# A nanobody at the surface of a GIY-YIG domain-containing protein

The starting design was a 115-residue nanobody that sat with its CDR2 loop against strands of the target, a GIY-YIG domain-containing protein from Eubacteriales, and its CDR3 beside the end of the target chain. Every structure and outcome described here was computed, and none was measured.

Target sequence: MYYVYILANATNVAIYTGVTRDLVRRVAQHRAHADPASYTARYDITKLVYFEATPSIQSAIAREKQIKSWSRKRKNALVNRRNPGWTDLYPTL

Starting design: QLQLVESGGGLVQAGGSMRLSCAASRNVYHDGMGWHRQAPGKQRELVAKILWELYIYADSVKGRFTISRDNTKNTVYLQMNSLKVEDTAVYYCAAHNRDLKKTYWGQGTQVTVSS

The predicted pose of the binder on its target:
């Protein structure tokens, strides 16, 4: 299983889209600022607000690119579909 | 308010199988649903968890236990195969509601694995 996920900062102003094979580990790395020079570390983008699964790495990469190309309004609509409160999903993992 | 009612516990021989059920009083698809267990003298530990398409298992149960759900019945299951004496514990159903930042717990069901 591969996961396409969206992170947000505390105010939901900044977001980040990524792909991973291991969602729990990857989000833990973001939260720990494992790469302090990364975009997510510099802007404290650590709140997991959305994820979806696919069995294909090719589909996951294509989906990530698709989401990144969307307007912010459309990205927000995707998050709102499953998580309208934009609550942190990580404590439930 | 969320109520969780567990069933299915009891006594089983080592190598045997058992299925636990947890009926929720409402739809819990968006809650972090799972099973925890507590053996005498030990801390409560996660056994298995499900949220949407994400499934998480403790290393000690991987390949032997399977969490599943039936959203039409608001019910979560734990299928336990190849049971070991070390699996003896009280098993608790839990649901974590992100909006309320609250974990709801069932009353627990005893699972006893005899050799």
């Amino acid at each position: 299983m591969y996961y396409v996920y969206i992170l947000a900062n505390a105010t939901n102003v900044a977001i980040y889209t990524g792909v991973t094979r291991d969602l729990v580990r990857r989000v833990a790395q973001h939260r720990a600022h494992a790469d302090p020079a990364s975009y997510t570390a510099r802007y404290d983008i650590t709140k997991l607000v959305y994820f979806e699964a696919t069995p294909s790495i090719q589909s996951a990469i294509a989906r990530e690119k698709q989401i990144k190309s969307w307007s912010r309004k459309r990205k927000n609509a995707l998050v709102n579909r499953r998580n309208p409160g934009w609550t942190d999903l990580y404590p439930t993992l | 308010q969320l109520q969780l009612v567990e069933s299915g516990g009891g006594l089983v021989q080592a190598g045997g199988s058992m299925r636990l059920s947890c009926a929720a009083s409402r739809n819990v698809y968006h809650d972090g649903m799972g099973w925890h267990r507590q053996a005498p003298g030990k801390q409560r530990e996660l056994v298995a968890k499900i949220l949407w398409e994400l499934y998480i298992y403790a290393d000690s149960v991987k390949g032997r236990f399977t969490i599943s759900r039936d959203n039409t019945k608001n019910t979560v299951y734990l299928q336990m195969n190849s049971l070991k004496v070390e699996d003896t514990a009280v098993y608790y159903c839990a649901a974590h509601n992100r909006d309320l930042k609250k974990t709801y717990w069932g009353q627990g069901t005893q699972v006893t694995v005899s050799s």

Numbering runs sequentially along each chain, without an antibody scheme. In CDR2, binder Leu51, Trp52 and Leu54 gathered around the target's strand residue Phe51, while binder Glu53 formed a salt bridge with Arg82 on a target helix. Binder Lys49, Leu54 and Ile56 met target Leu93. From CDR3, His96 rested on target Thr92, and Arg98 reached a neighbouring target loop.

Each step mutated the best design so far, called the incumbent, and was judged against it. Mutations were carried forward only when the variant became the incumbent.

## CDR2 and its neighbours

In step 1, the binder carrying p.Glu53Gln/p.His96Tyr was computed to bind far less well than the incumbent. No reliable placement on the target emerged. Glutamine lacks the charge that paired binder Glu53 with target Arg82, and tyrosine is bulkier than the histidine that lay on target Thr92. Either change could have been responsible.

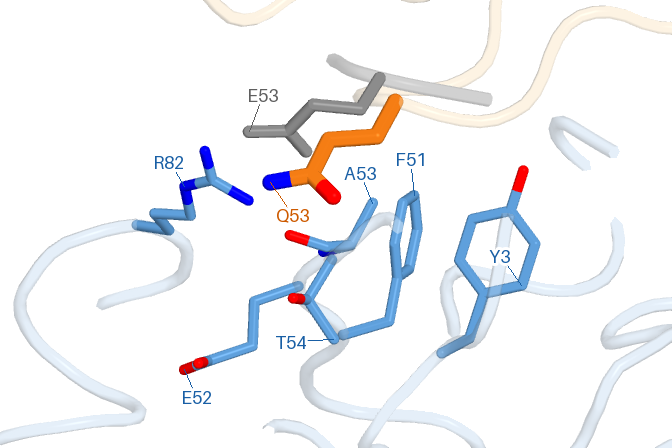
Binder p.Glu53Gln is overlaid on the earlier pose, with the old side chain gray, the new one orange, and target residues including Ala53 and Arg82 blue. Only one of the repeated predictions is pictured each time, with dashes for its possible hydrogen bonds; only those that persist from model to model count as bonds in the text.

In step 2, p.Leu51Arg/p.Leu54Tyr pushed predicted binding sharply downward. Both binder leucines had lain against target Phe51, and the variant found no convincing pose. A charged arginine and a large, polar-tipped tyrosine may both have suited that oily patch poorly.

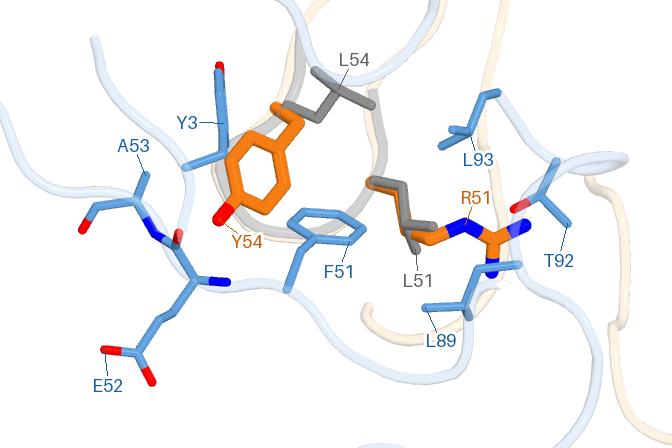
Binder p.Leu51Arg/p.Leu54Tyr is overlaid on the earlier pose near target Tyr3, Phe51 and Leu93.

The modelled effect of p.Val28Ile/p.Leu54Phe, in step 3, was strongly detrimental, leaving the pose uncertain. Binder Val28, in CDR1, had made no lasting contact, whereas Leu54 had nestled among target Tyr3, Phe51 and Leu93. Crowding by the phenylalanine ring seemed the likelier cause, although it was not tested alone.

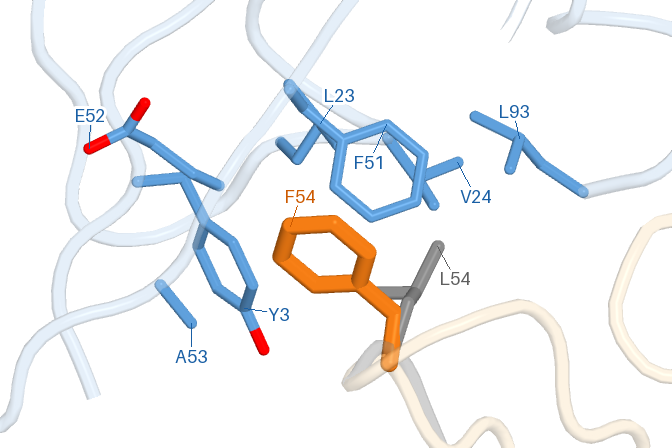
Binder p.Leu54Phe is overlaid on the earlier pose among target Tyr3, Phe51 and Leu93.

With p.Lys49Leu, in step 4, interaction with the target was predicted to be heavily disfavoured. Binder Lys49 had leaned on target Thr92 and Leu93 and hydrogen-bonded to the latter's backbone. A leucine side chain cannot donate that bond, which may explain why no dependable pose remained.

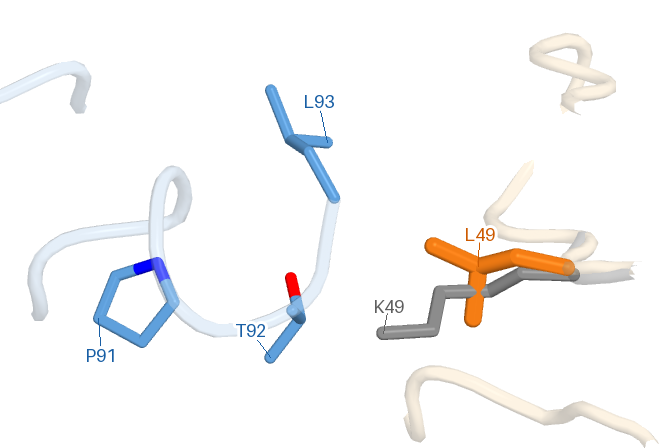
Binder p.Lys49Leu is overlaid on the earlier pose beside target Thr92 and Leu93.

## The flanking loops and the patch around target Tyr3

In step 5, p.His30Leu/p.Arg98Ile greatly improved predicted binding, and the variant became the incumbent. In CDR1, His30 had only grazed target Arg82, whereas leucine settled against it. In CDR3, isoleucine kept the packing on target Thr87 and Leu89 while giving up contact with Thr92 and hydrogen bonds to Asn83 and Thr87. Binder Trp52 also gained target Tyr50 and Asn83, and binder Lys49 stopped packing against target Thr92. Nonpolar side chains on the flanks may have let the central tryptophan seat better, but neither mutation could be credited alone.

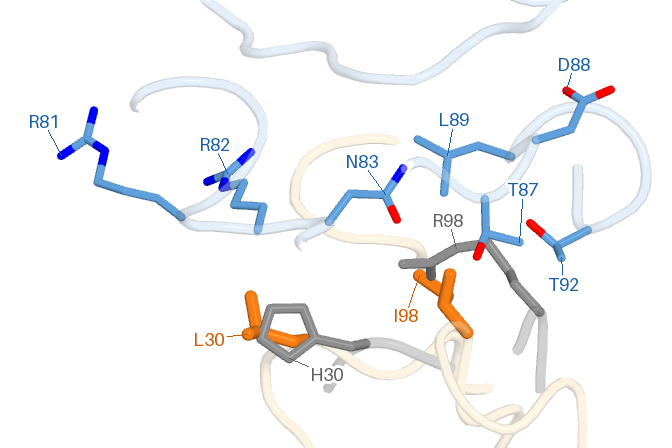
Binder p.His30Leu/p.Arg98Ile is shown with target Arg82, Asn83, Thr87 and Leu89.

Computationally, the binder carrying p.Leu54Val, in step 6, bound much more poorly than the incumbent. Its position on the target was unresolved. Valine is hydrophobic but shorter than leucine and branched nearer the backbone, so it probably could not span target Tyr3, Phe51 and Leu93.

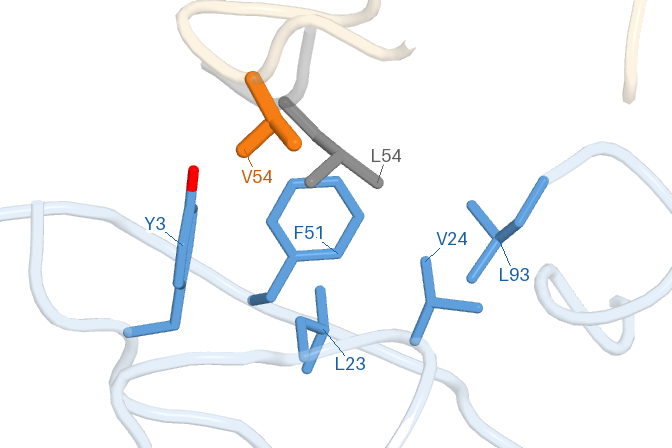
Binder p.Leu54Val is overlaid on the earlier pose near target Tyr3, Phe51 and Leu93.

In step 7, p.Tyr55Pro/p.Asp99Leu moved predicted binding upward, and both mutations were kept. In CDR2, Tyr55 had lacked a steady partner, and proline just brushed target Tyr3. In CDR3, Asp99 had rested on target Pro84, while leucine only skimmed target Gly85. Such faint contacts did not explain the gain, though proline might have stiffened CDR2 in a useful shape.

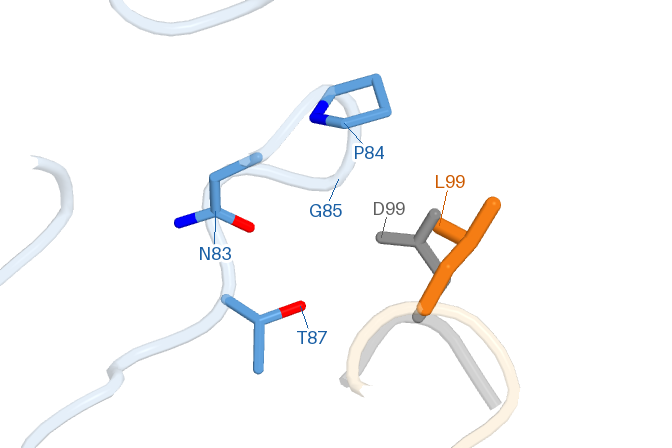
Binder p.Asp99Leu is shown beside target Pro84, Gly85 and Thr87.

The computed effect of p.Leu54Thr, in step 8, was severely detrimental, and no pose could be trusted. Threonine has roughly valine's shape and would bring a hydroxyl toward target Phe51 and Leu93. Alongside the valine and aromatic variants, this suggested that the site needed leucine's shape as well as its oiliness.

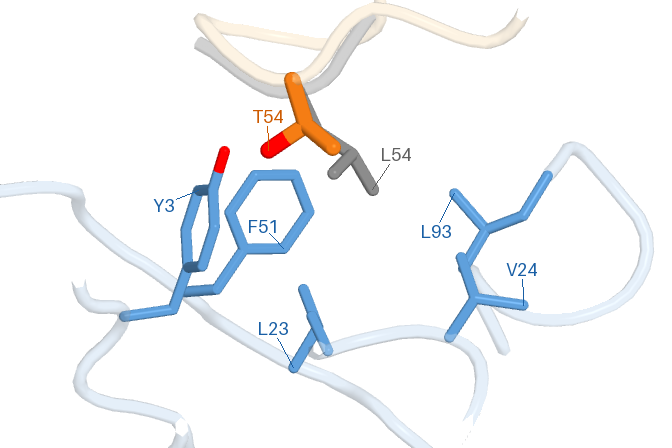
Binder p.Leu54Thr is overlaid on the earlier pose among target Tyr3, Phe51 and Leu93.

## The aromatic centre and its supports

Under p.Trp52Val/p.Ile98Asn, in step 9, the modelled interaction was strongly disfavoured, with no settled pose. Binder Trp52 had covered target Tyr50, Phe51, Arg82 and Leu89, a surface probably too broad for valine. Asparagine also put a polar group where binder Ile98 had met target Thr87 and Leu89, so both mutations may have cost packing.

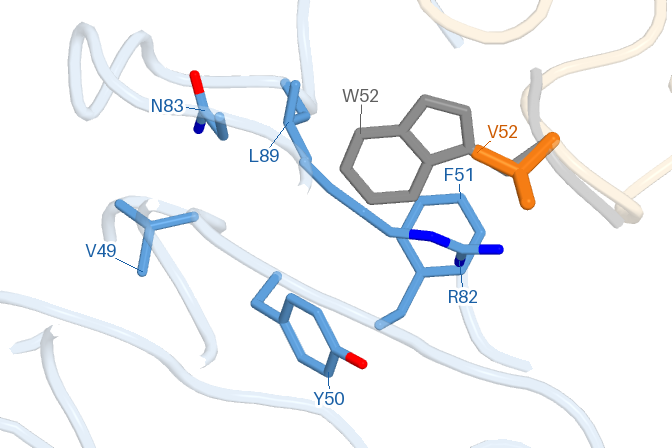
Binder p.Trp52Val is overlaid on the earlier pose near target Tyr50, Phe51 and Arg82.

In step 10, p.Leu30Asp/p.Trp52Leu greatly weakened predicted binding. The variant could not be placed reliably. Aspartate might in principle pair with target Arg82, where binder Leu30 had rested, but any such benefit apparently fell short of replacing the packing of that leucine and the broad tryptophan ring.

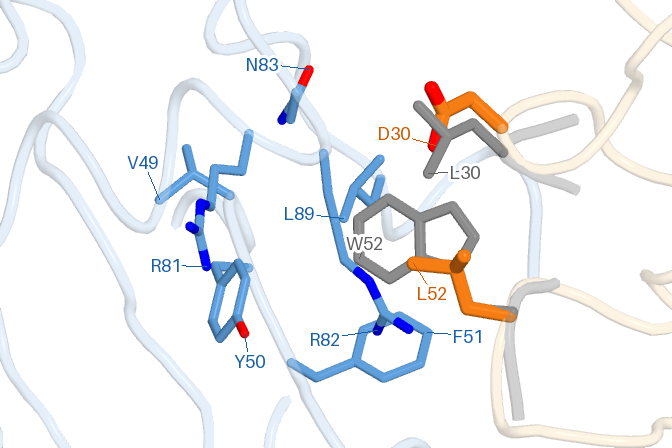
Binder p.Leu30Asp/p.Trp52Leu is overlaid on the earlier pose beside target Phe51, Arg81 and Arg82.

In step 11, the binder carrying p.Lys49Leu/p.Ile98Ala was predicted to bind far worse than the incumbent, and its pose was doubtful. Binder Lys49 had by then been hydrogen-bonding to the backbone of target Thr92 and Leu93. Its replacement had already been costly alone, so any further penalty from alanine's short reach toward target Thr87 and Leu89 could not be judged.

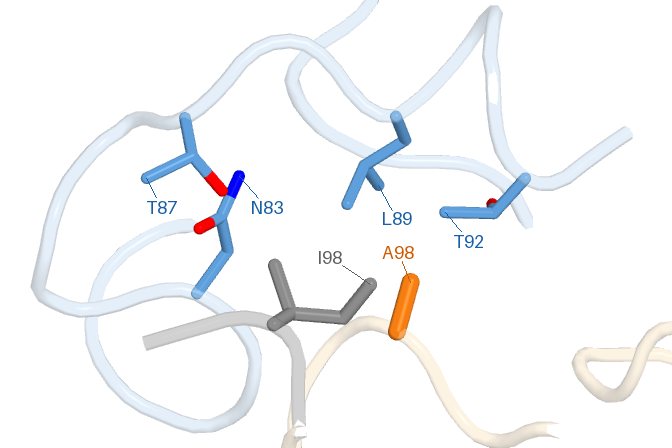
Binder p.Ile98Ala is shown with target Asn83, Thr87, Leu89 and Thr92.

In step 12, p.Trp52Phe drove computed binding steeply downward. Phenylalanine still lay against target Phe51 and Arg82 but no longer reached Tyr50 or Leu89. Because this mutation came alone, it was instructive: an aromatic ring was not enough, and the full breadth of tryptophan's fused rings appeared to matter.

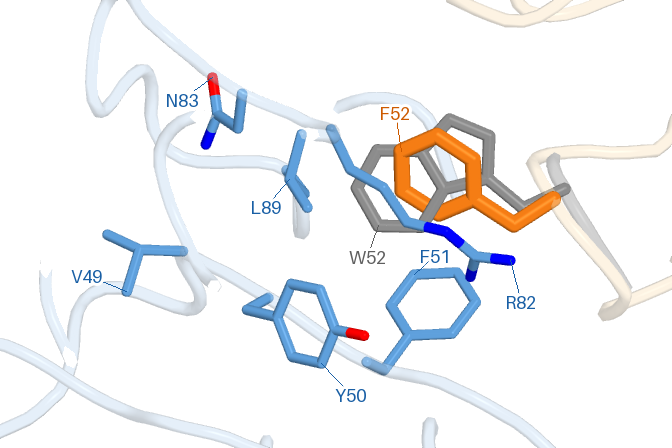
Binder p.Trp52Phe is shown among target Tyr50, Phe51, Arg82 and Leu89.

## CDR1 and the rim of the interface

The predicted effect of p.Tyr29Glu, in step 13, was favourable, and the mutation joined the incumbent. Neither tyrosine nor glutamate at this CDR1 position held a steady contact with the target, so contacts did not account for the result. An influence on loop shape or overall charge was possible.

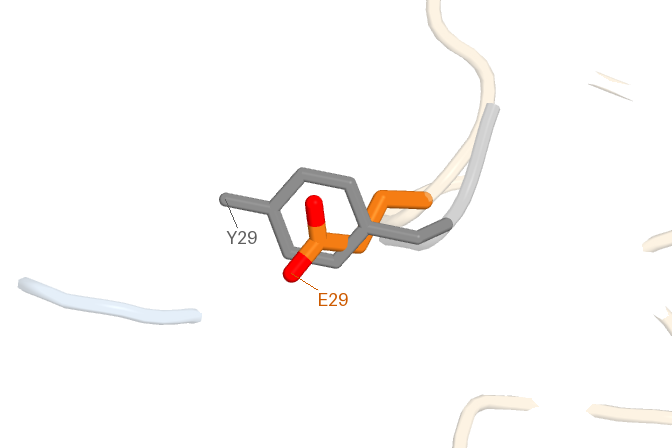
Binder p.Tyr29Glu is shown with no target residue near enough to be drawn.

With p.Leu30Tyr/p.Ile56Leu, in step 14, interaction was predicted to be disfavoured, and the incumbent stayed. Tyrosine still lay against target Arg82, and binder Leu51 gained target Thr92. However, binder Leu56 only grazed target Leu93, against which isoleucine had packed. That looser fit was a plausible cause, though the tyrosine could also have contributed.

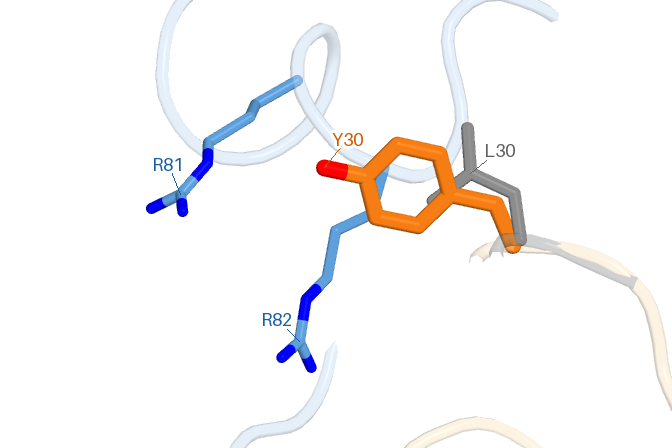
Binder p.Leu30Tyr is shown beside target Arg81 and Arg82.

## The CDR2 face from target Arg82 to Leu93

In step 15, p.Trp52Asp weakened modelled binding drastically and left no credible pose. Binder Trp52 had touched target Tyr50, Phe51, Arg82, Asn83 and Leu89. Aspartate is small and costly to strip of water, and the nearby arginine presumably could not compensate for the missing ring.

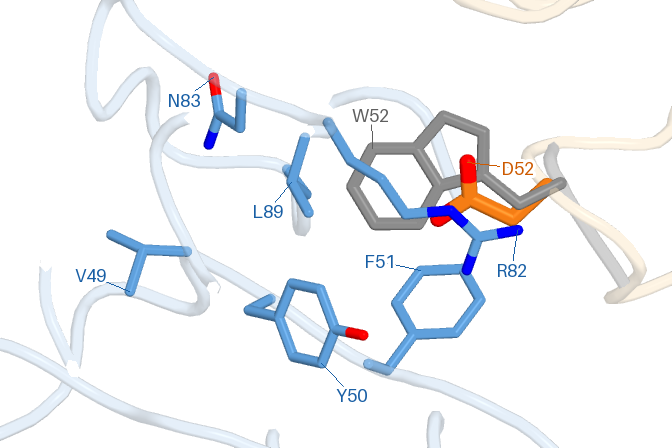
Binder p.Trp52Asp is overlaid on the earlier pose among target Tyr50, Phe51, Arg82 and Leu89.

Computationally, the binder carrying p.Leu30Ile/p.Lys49Thr, in step 16, bound far less favourably than the incumbent. Isoleucine lost hold of target Arg82, and threonine scarcely reached target Thr92 and Leu93. The pose shifted: binder Trp52 left target Tyr50 and Asn83, and binder Glu53 left target Ala53. Binder Leu46 and Ile56 picked up target Leu93 and Phe51, respectively, but binder Asp59 approached the like-charged target Asp22. Losing the lysine's backbone bonds may have let the nanobody slide.

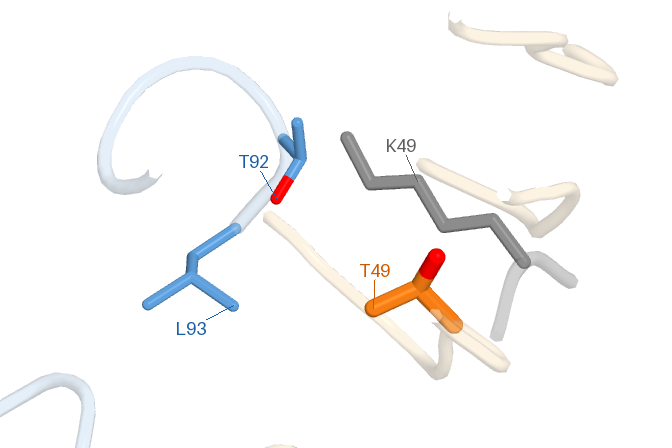
Binder p.Lys49Thr is shown beside target Thr92 and Leu93.

In step 17, p.Leu30Ile/p.Leu51Arg sent predicted binding far downward, without a clear pose. Binder Leu51 had rested on target Phe51 and Leu89, where arginine's charge would probably be hard to bury. The branching also changed at binder position 30, beside target Arg82, so the arginine's role was again not isolated.

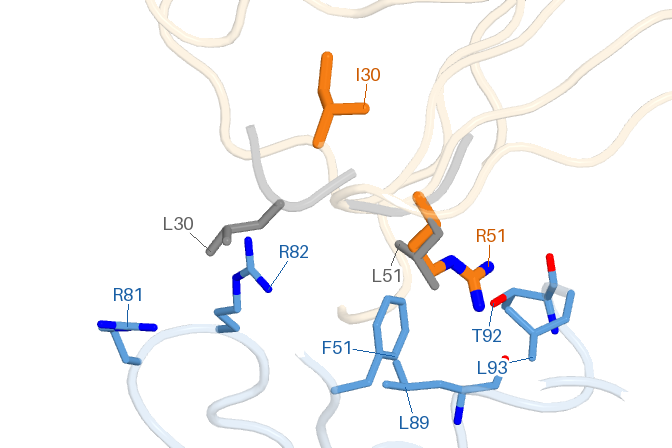
Binder p.Leu30Ile/p.Leu51Arg is overlaid on the earlier pose near target Phe51, Arg82 and Leu89.

The effect of p.Glu53Val/p.Leu99Ser on computed binding, in step 18, was highly detrimental. Valine packed against target Phe51 and Ala53 but could not keep the salt bridge to target Arg82. Serine lost only glancing contacts with target Gly85 and Thr87, making the missing charge pair the likelier explanation.

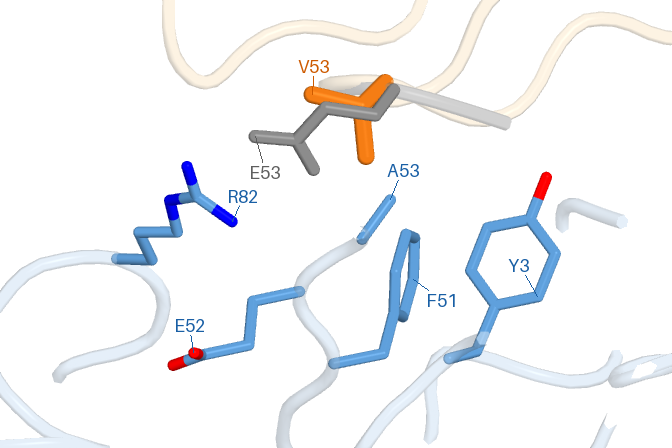
Binder p.Glu53Val is shown with target Phe51, Ala53 and Arg82.

Under p.Trp52Asp/p.Leu54Met, in step 19, the predicted interaction was greatly disfavoured, and the binder had no well-defined placement. Both original side chains had pressed on target Phe51. Since the aspartate alone had caused a large loss, this step said little about whether flexible methionine could replace binder Leu54.

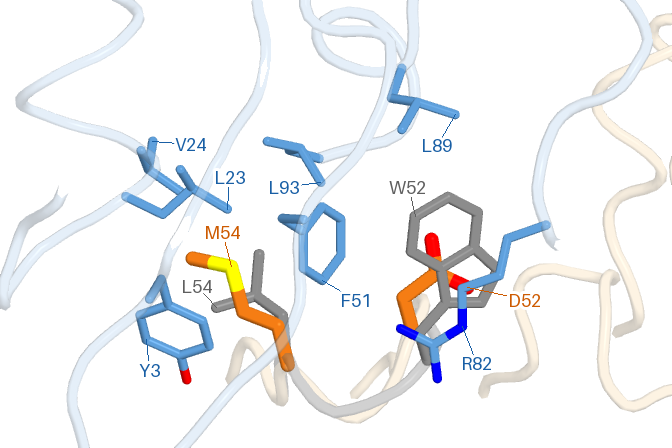
Binder p.Trp52Asp/p.Leu54Met is overlaid on the earlier pose near target Tyr3, Phe51, Arg82 and Leu93.

## The whole interface

The best design was the incumbent from step 13, carrying p.Tyr29Glu/p.His30Leu/p.Tyr55Pro/p.Arg98Ile/p.Asp99Leu. It ranked far above the start in predicted binding, and its interface was modelled with confidence.

Final design: QLQLVESGGGLVQAGGSMRLSCAASRNVELDGMGWHRQAPGKQRELVAKILWELPIYADSVKGRFTISRDNTKNTVYLQMNSLKVEDTAVYYCAAHNILLKKTYWGQGTQVTVSS

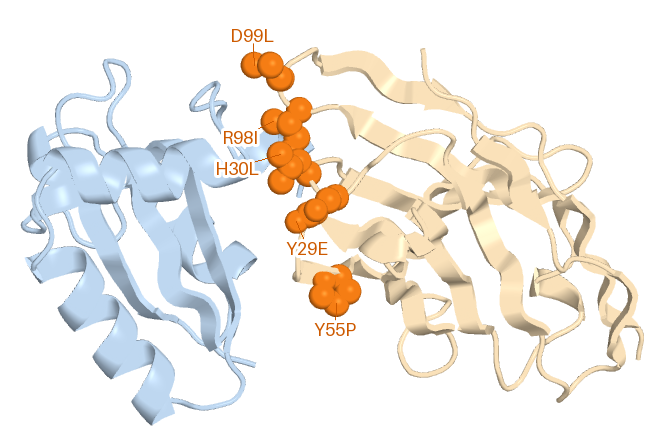
The final complex is shown with the target pale blue, the binder pale orange, and side chains that differ from the start as orange spheres.

The predictions favoured a closely fitted hydrophobic core in CDR2, built around target Phe51. Binder position 52 needed tryptophan's broad ring, and position 54 preferred leucine to shorter side chains and probably to aromatic ones. Leucine at binder position 51 and isoleucine at 56 completed this surface, although their alternatives were tested only in pairs.

They also favoured polar anchors beside that core: a long hydrogen-bond donor, binder Lys49, for the backbone of target Thr92 and Leu93, and probably an acid, binder Glu53, for target Arg82. On the flanks, binder Leu30 and Ile98 were favoured together, offering nonpolar packing to target Arg82 and to target Thr87 and Leu89. Binder Glu29 and the Pro55/Leu99 pair helped for reasons the contacts left open.

On these predictions, a design should avoid shrinking the tryptophan, placing charged or polar groups in the core, or removing either anchor. The room for improvement lay around the edges of the interface.